Client: The target is the putative mRNA interferase YoeB: MTYRICILDNAQDDLDWLRKNDRTSYVKCFDLVREIMNDPRSGSGKPERLRYFEKEVYSRRVNQKDRLVYTIYESLQEIDISSFRGHYD

The starting nanobody is: EVQLVESGGGVVQPGRSLRLSCAASGFTFSYFQMHWVRQAPGKGLEWIGNIDSEGITAYNPSLKSLVTISRDDSTNTLYLQMNSLRAEDTAIYYCARARLYIDSSGPTNYLDSWGKGTLVTVSS

Modelled complex:
Amino acid sequence: MTYRICILDNAQDDLDWLRKNDRTSYVKCFDLVREIMNDPRSGSGKPERLRYFEKEVYSRRVNQKDRLVYTIYESLQEIDISSFRGHYD
Amino acid sequence: EVQLVESGGGVVQPGRSLRLSCAASGFTFSYFQMHWVRQAPGKGLEWIGNIDSEGITAYNPSLKSLVTISRDDSTNTLYLQMNSLRAEDTAIYYCARARLYIDSSGPTNYLDSWGKGTLVTVSS
């Protein structure tokens, strides 16, 4: 019982940037995605619910400055990742 | 909006070569894996090959010796070079963009955006 992850266009842009410019964080992104796919509400990177969104949105730390942001669609068992770079406060 | 526009199709004689182009807009072309797929009259879709963001290609084994895929990220253009054309190469040729999904089987690319196609007719 795992979620299917969809990498949205901006997240794809972020992954390609990280692959070219920050390989350590690039690898970390895939480690976090594997955790999220199995348990999206706990795990590494200090998962935090972003409550100002109507949908169920979380963030996780990729590195000091970059956050992985994703939306959980529980009824579909799907998760959309919208970014791997940038910071929500 | 993602847009893919194929060109370069037409009528060609058997044994000749043809280069198809696909102009991309509405997304960062250089970051996406791109594909060519064809459909012969009355047949299903046949995958030709792809090229990833690093320029690495993969091909349908039955077409490998006849086709070459390349990309020009500075002009947002995907290319298909076809050589030694035969009547059975008559088809509508489509370019498509892949979107990345990840599930328990691992990462998978699905073709989420397609061009309208360009017709290639190989005929004497």

Consultant: All structures and binding effects here are predicted by a model, and none is an experimental result.

Client: Numbering each chain sequentially, what happens with binder Ile102 to Trp, in CDR3?

Consultant: The predicted effect is strongly negative. Ile102 makes a backbone hydrogen bond with target Ile5 and nestles against a hydrophobic patch of Ile5, Ile7, Phe30 and Val33. With Trp, the binder cannot be placed reliably, perhaps because the double ring is too bulky.

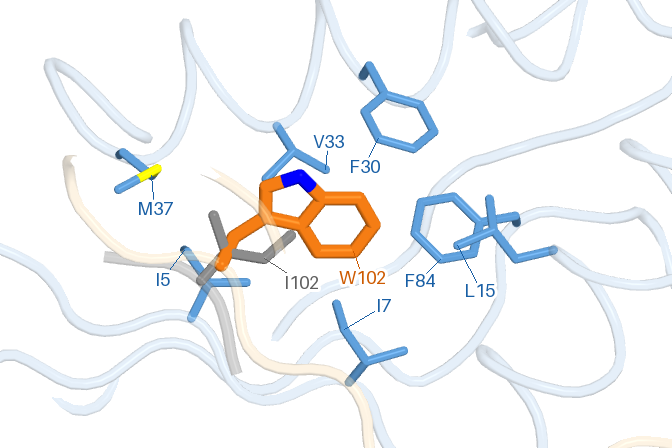
Ile102 to Trp, with the old side chain gray, the new one orange and target residues, including Ile5, Ile7, Phe30 and Val33, blue. The close-ups each come from a single predicted structure, whose polar contacts are dashed; a bond that most other predictions lack is treated as absent in the text.

Client: What about a smaller residue, Ile102 to Thr?

Consultant: That is a large predicted loss, and the binding arrangement becomes uncertain. Thr branches like Ile but is shorter and carries a hydroxyl, which probably suits the greasy patch poorly.

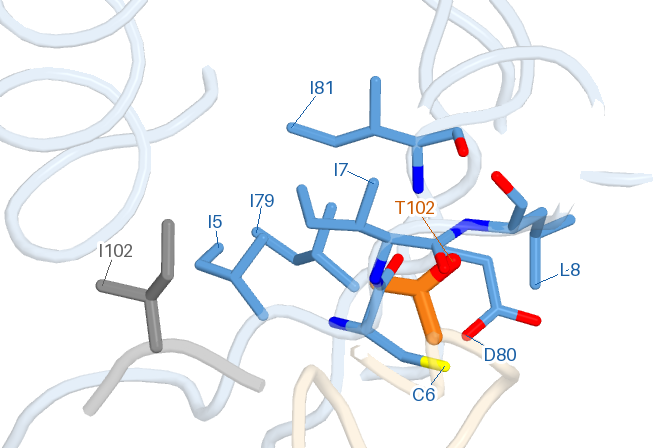
Ile102 to Thr, laid onto the earlier design's pose, near target Ile5, Cys6 and Ile7.

Client: And Phe32 to Tyr in CDR1, with Glu54 to Asp in CDR2?

Consultant: The pair is predicted to weaken binding. Phe32 rests against target Asp9 and Gln12, while Glu54 forms a salt bridge with target Arg19. The candidate has no dependable pose. The added hydroxyl may fit badly, or the shorter acid may not reach, but their effects cannot be separated.

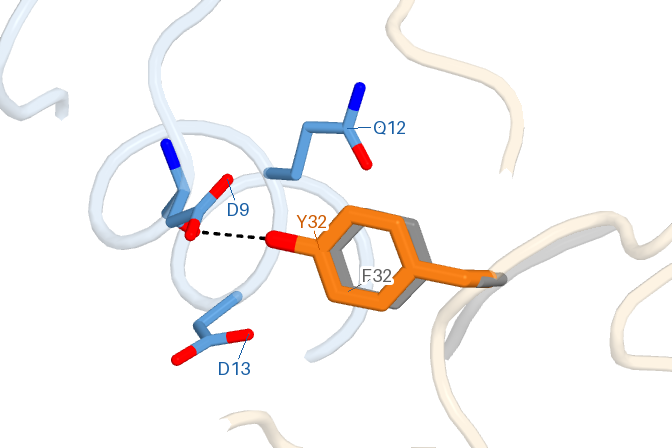
Phe32 to Tyr, beside target Asp9, Gln12 and Asp13.

Client: How does Arg97 to Asn, in CDR3, fare?

Consultant: It is far inferior by the score. Arg97 forms a salt bridge with target Asp9, on a helix. Asn has neither the charge nor the reach, which may explain why no convincing complex emerges.

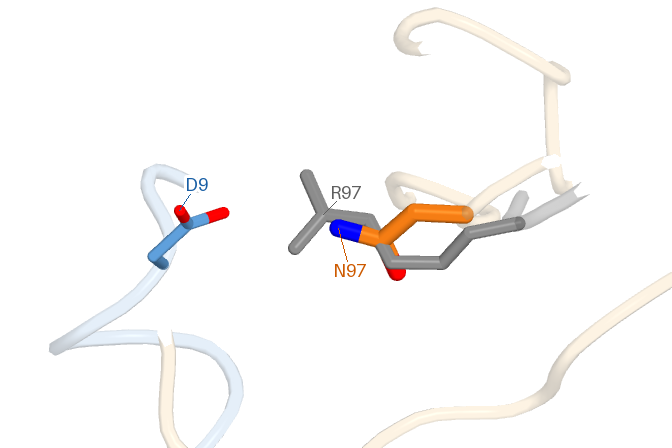
Arg97 to Asn, shown with target Asp9.

Client: What does Ile102 to Phe do?

Consultant: It is predicted to weaken binding greatly, leaving the binder's position unresolved. Phe is hydrophobic, so greasiness alone seems insufficient. Taken with Trp and Thr, this suggests that the patch around target Phe30 and Val33 needs both Ile's shape and its nonpolar character. The starting design remains the incumbent.

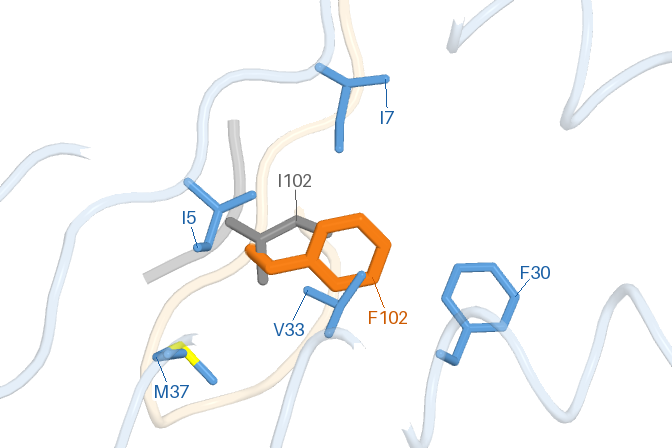
Ile102 to Phe, among target Ile5, Ile7, Phe30, Val33 and Met37.

Client: What about Tyr110 to Glu, in CDR3?

Consultant: This is a predicted gain, and the candidate becomes the incumbent. Tyr110 has no consistent target contact, whereas Glu forms a salt bridge with Arg4 on the target's strand. Binder Ile102 loses its packing against target Ile5, but the new charge pair plausibly outweighs that.

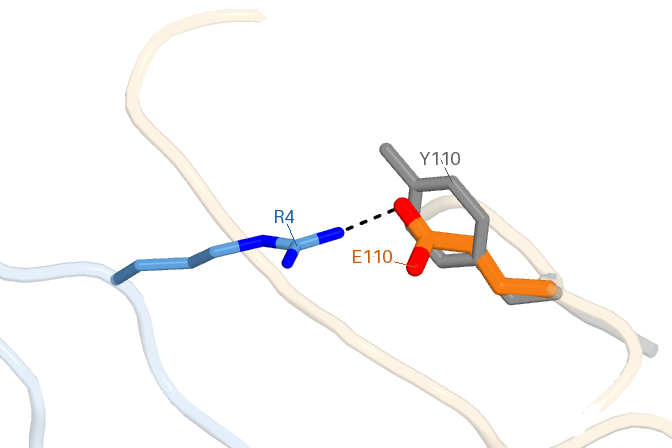
Tyr110 to Glu, shown with target Arg4.

Client: With Glu110 in place, what comes of Tyr31 to Phe, in CDR1?

Consultant: Predicted binding is essentially unchanged, so Tyr stays. Either ring lies against target Asp13 and Asp16, suggesting that the hydroxyl contributes little.

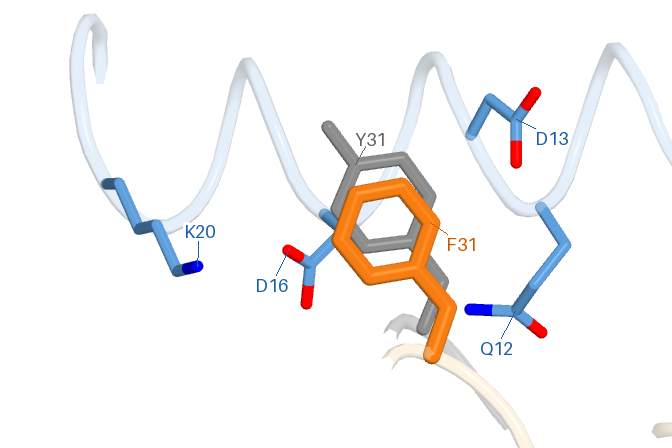
Tyr31 to Phe, near target Gln12, Asp13, Asp16 and Lys20.

Client: And Leu100 to Ile, in CDR3?

Consultant: The predicted effect is negative. Both residues lean on target Ile7 and share a backbone hydrogen bond with it. The candidate even adds a backbone hydrogen bond from Tyr31 to target Gln12 and restores Ile102's packing against target Ile5, so the contacts do not explain the loss.

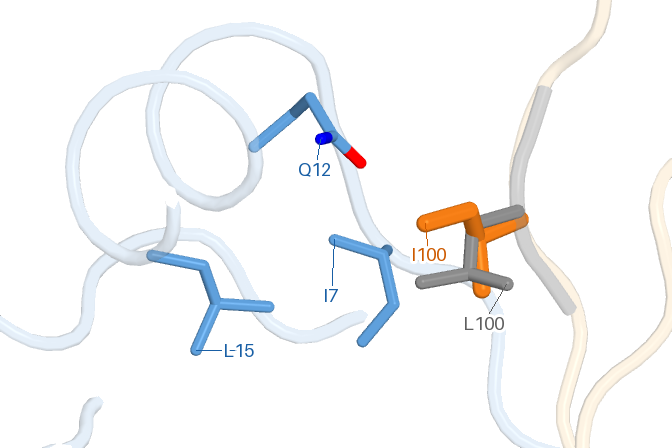
Leu100 to Ile, beside target Ile7, Gln12 and Leu15.

Client: How about Ser53 to Lys, in CDR2?

Consultant: It ties with the incumbent by the score and is not kept. Ser53 only grazes target Arg19. Lys forms a salt bridge with target Asp16 but brings its positive charge near Arg19, so attraction and repulsion may cancel. Elsewhere, Ile102 regains its packing against target Ile5, while Phe32 loses its packing against target Asp9.

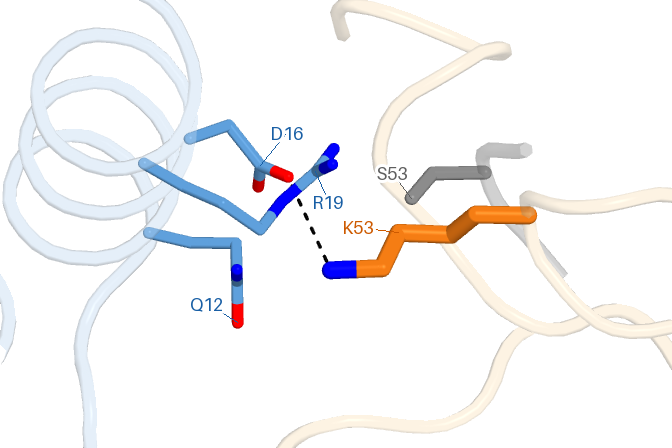
Ser53 to Lys, near target Gln12, Asp16 and Arg19.

Client: And Ser53 to Arg?

Consultant: That swap is predicted to weaken binding. Like Lys, Arg puts a positive charge close to target Arg19, but it makes no bridge to Asp16. The repulsion probably goes uncompensated.

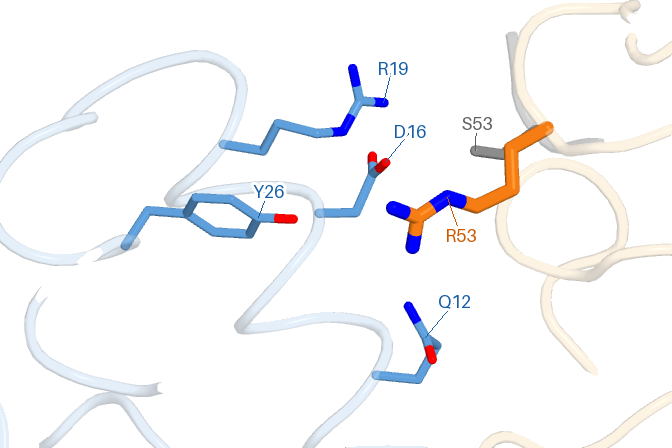
Ser53 to Arg, near target Gln12, Asp16, Arg19 and Tyr26.

Client: What follows from Arg99 to Val, in CDR3?

Consultant: A large predicted loss follows. In the incumbent, Arg99 lies against target Cys6, hydrogen bonds to the backbone of Ile7 and forms a salt bridge with Asp9. The short, nonpolar side chain of Val can supply neither polar interaction, a likely reason that the complex becomes uncertain.

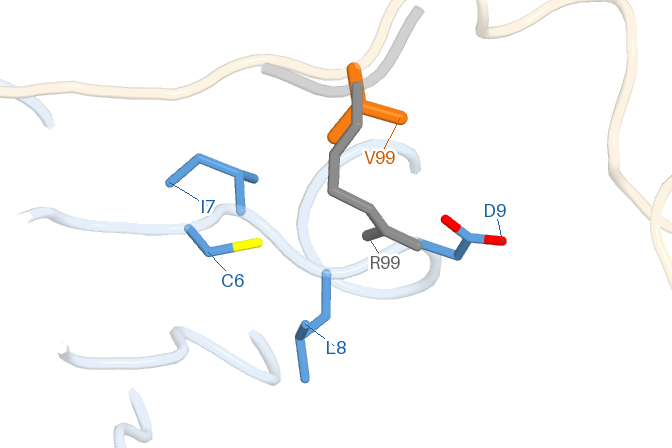
Arg99 to Val, alongside target Cys6, Ile7, Leu8 and Asp9.

Client: How does Ser30 to Gln, in CDR1, compare?

Consultant: It is superior by the score, so the incumbent now carries Gln30 and Glu110. Neither Ser nor Gln holds a lasting contact with the target, and Ile102 loses its packing against target Ile7. The contacts leave this gain unexplained.

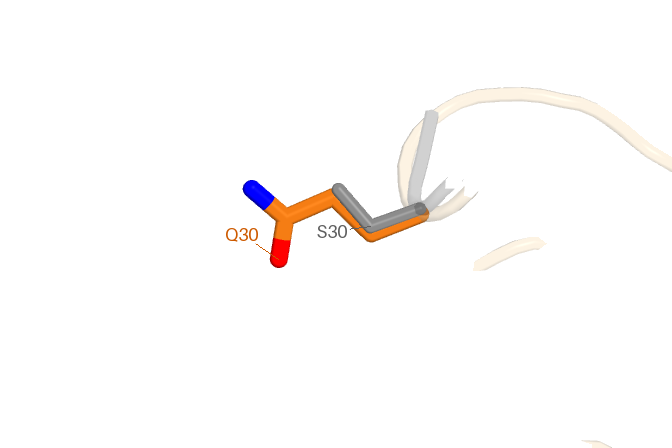
Ser30 to Gln, with no target residue close enough to draw.

Client: On this background, what does Ile102 to Trp do?

Consultant: Again the predicted effect is strongly negative. Ile102 still pairs with the backbone of target Ile5 and sits against Ile5, Phe30 and Val33, whereas Trp yields no trustworthy placement. The swaps elsewhere apparently make the bulky ring no easier to accommodate.

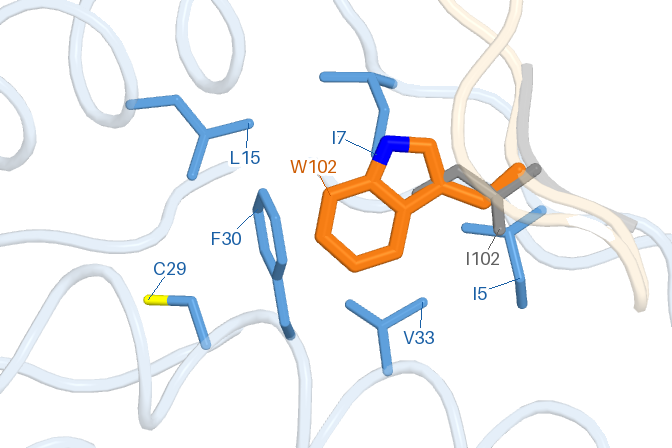
Ile102 to Trp, among target Ile5, Ile7, Phe30 and Val33.

Client: What about Tyr31 to His together with Glu110 to Asp?

Consultant: Together they are predicted to strengthen binding, and both enter the incumbent. His31 keeps the packing against target Asp13 and Asp16 and adds a hydrogen bond to Asp13, while Asp110 preserves the salt bridge with target Arg4. A ring that donates a hydrogen bond plausibly suits this acidic helix, but neither swap can be credited alone.

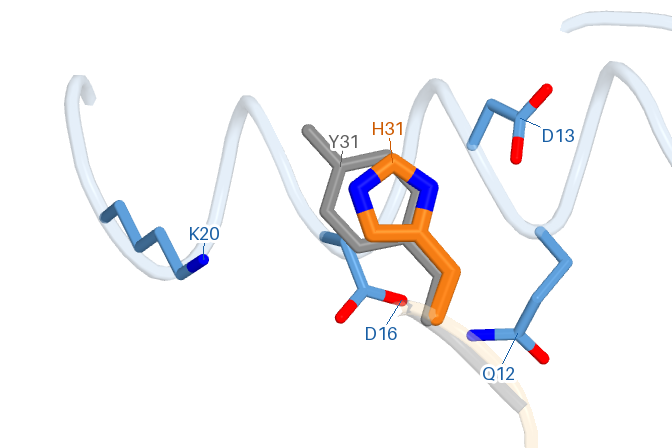
Tyr31 to His, near target Gln12, Asp13, Asp16 and Lys20.

Client: And His31 to Lys, with Tyr101 to Phe in CDR3?

Consultant: This candidate is far inferior by the score. In the incumbent, His31 engages target Asp13 and Asp16, and Tyr101 lies across target Arg4 and Cys6. After the swaps, the model cannot settle on a pose. Lys might seem a match for those acids, but losing the His ring, the Tyr hydroxyl or both may matter more.

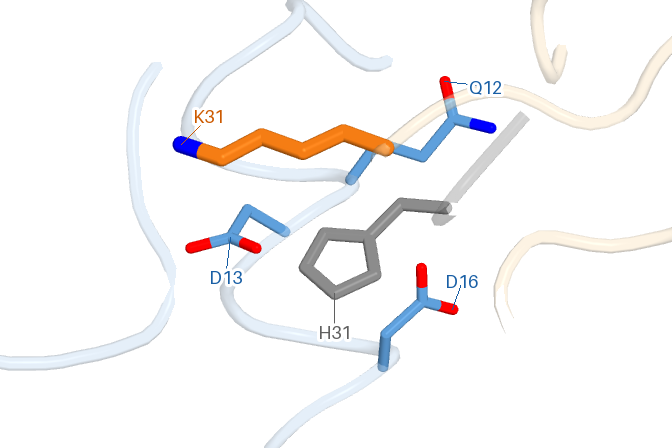
His31 to Lys, beside target Gln12, Asp13 and Asp16.

Client: What of Ser104 to Ala with Thr108 to Ile, both in CDR3?

Consultant: The predicted effect is neutral, and the incumbent stands. Position 104 just brushes target Thr2 and Met37 either way, and position 108 has no regular partner on the target. Asp110's bridge to target Arg4 disappears without an evident net cost, so it may not be indispensable.

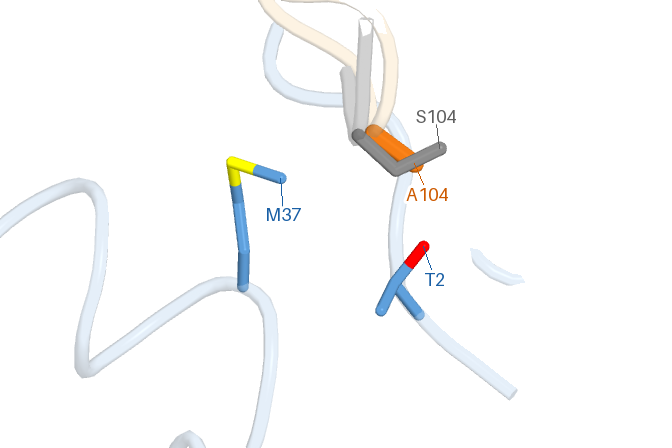
Ser104 to Ala, near target Thr2 and Met37.

Client: Which design is best overall?

Consultant: The one carrying Ser30 to Gln, Tyr31 to His and Tyr110 to Asp, by way of Glu. It shows a large predicted gain over the start, and its interface is modelled with confidence. Its sequence is: EVQLVESGGGVVQPGRSLRLSCAASGFTFQHFQMHWVRQAPGKGLEWIGNIDSEGITAYNPSLKSLVTISRDDSTNTLYLQMNSLRAEDTAIYYCARARLYIDSSGPTNDLDSWGKGTLVTVSS

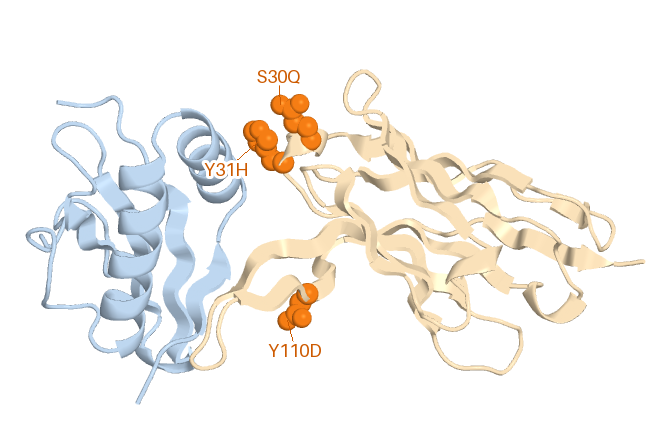
The whole final complex, with the target pale blue, the binder pale orange and the side chains that differ from the start as orange spheres.

Client: So what does this target want from a binder?

Consultant: The predictions favor a CDR3 that runs along the target's strand, with Leu100 and Ile102 making backbone hydrogen bonds to target Ile7 and Ile5, and Tyr101 covering target Arg4 and Cys6. Position 102 does best with compact, hydrophobic Ile against target Phe30 and Val33. Long, positive Arg side chains at 97 and 99 pair with target Asp9, and an acid at 110 can reach target Arg4.

Along the target's helix, the favored design sets Phe32 against target Asp9 and Gln12, and Glu54 opposite target Arg19. Position 31 accepts several rings beside target Asp13 and Asp16, with His adding a hydrogen bond to Asp13, as binder Thr28 also does. Gln is preferred to Ser at binder position 30, for no visible reason.

The predictions disfavor aromatic rings or Thr at 102, short neutral replacements for Arg97 or Arg99, Ile at 100, and a positive charge at 53 that faces target Arg19 without an acidic partner. They also count against Tyr32 with Asp54, and Lys31 with Phe101, though only as pairs.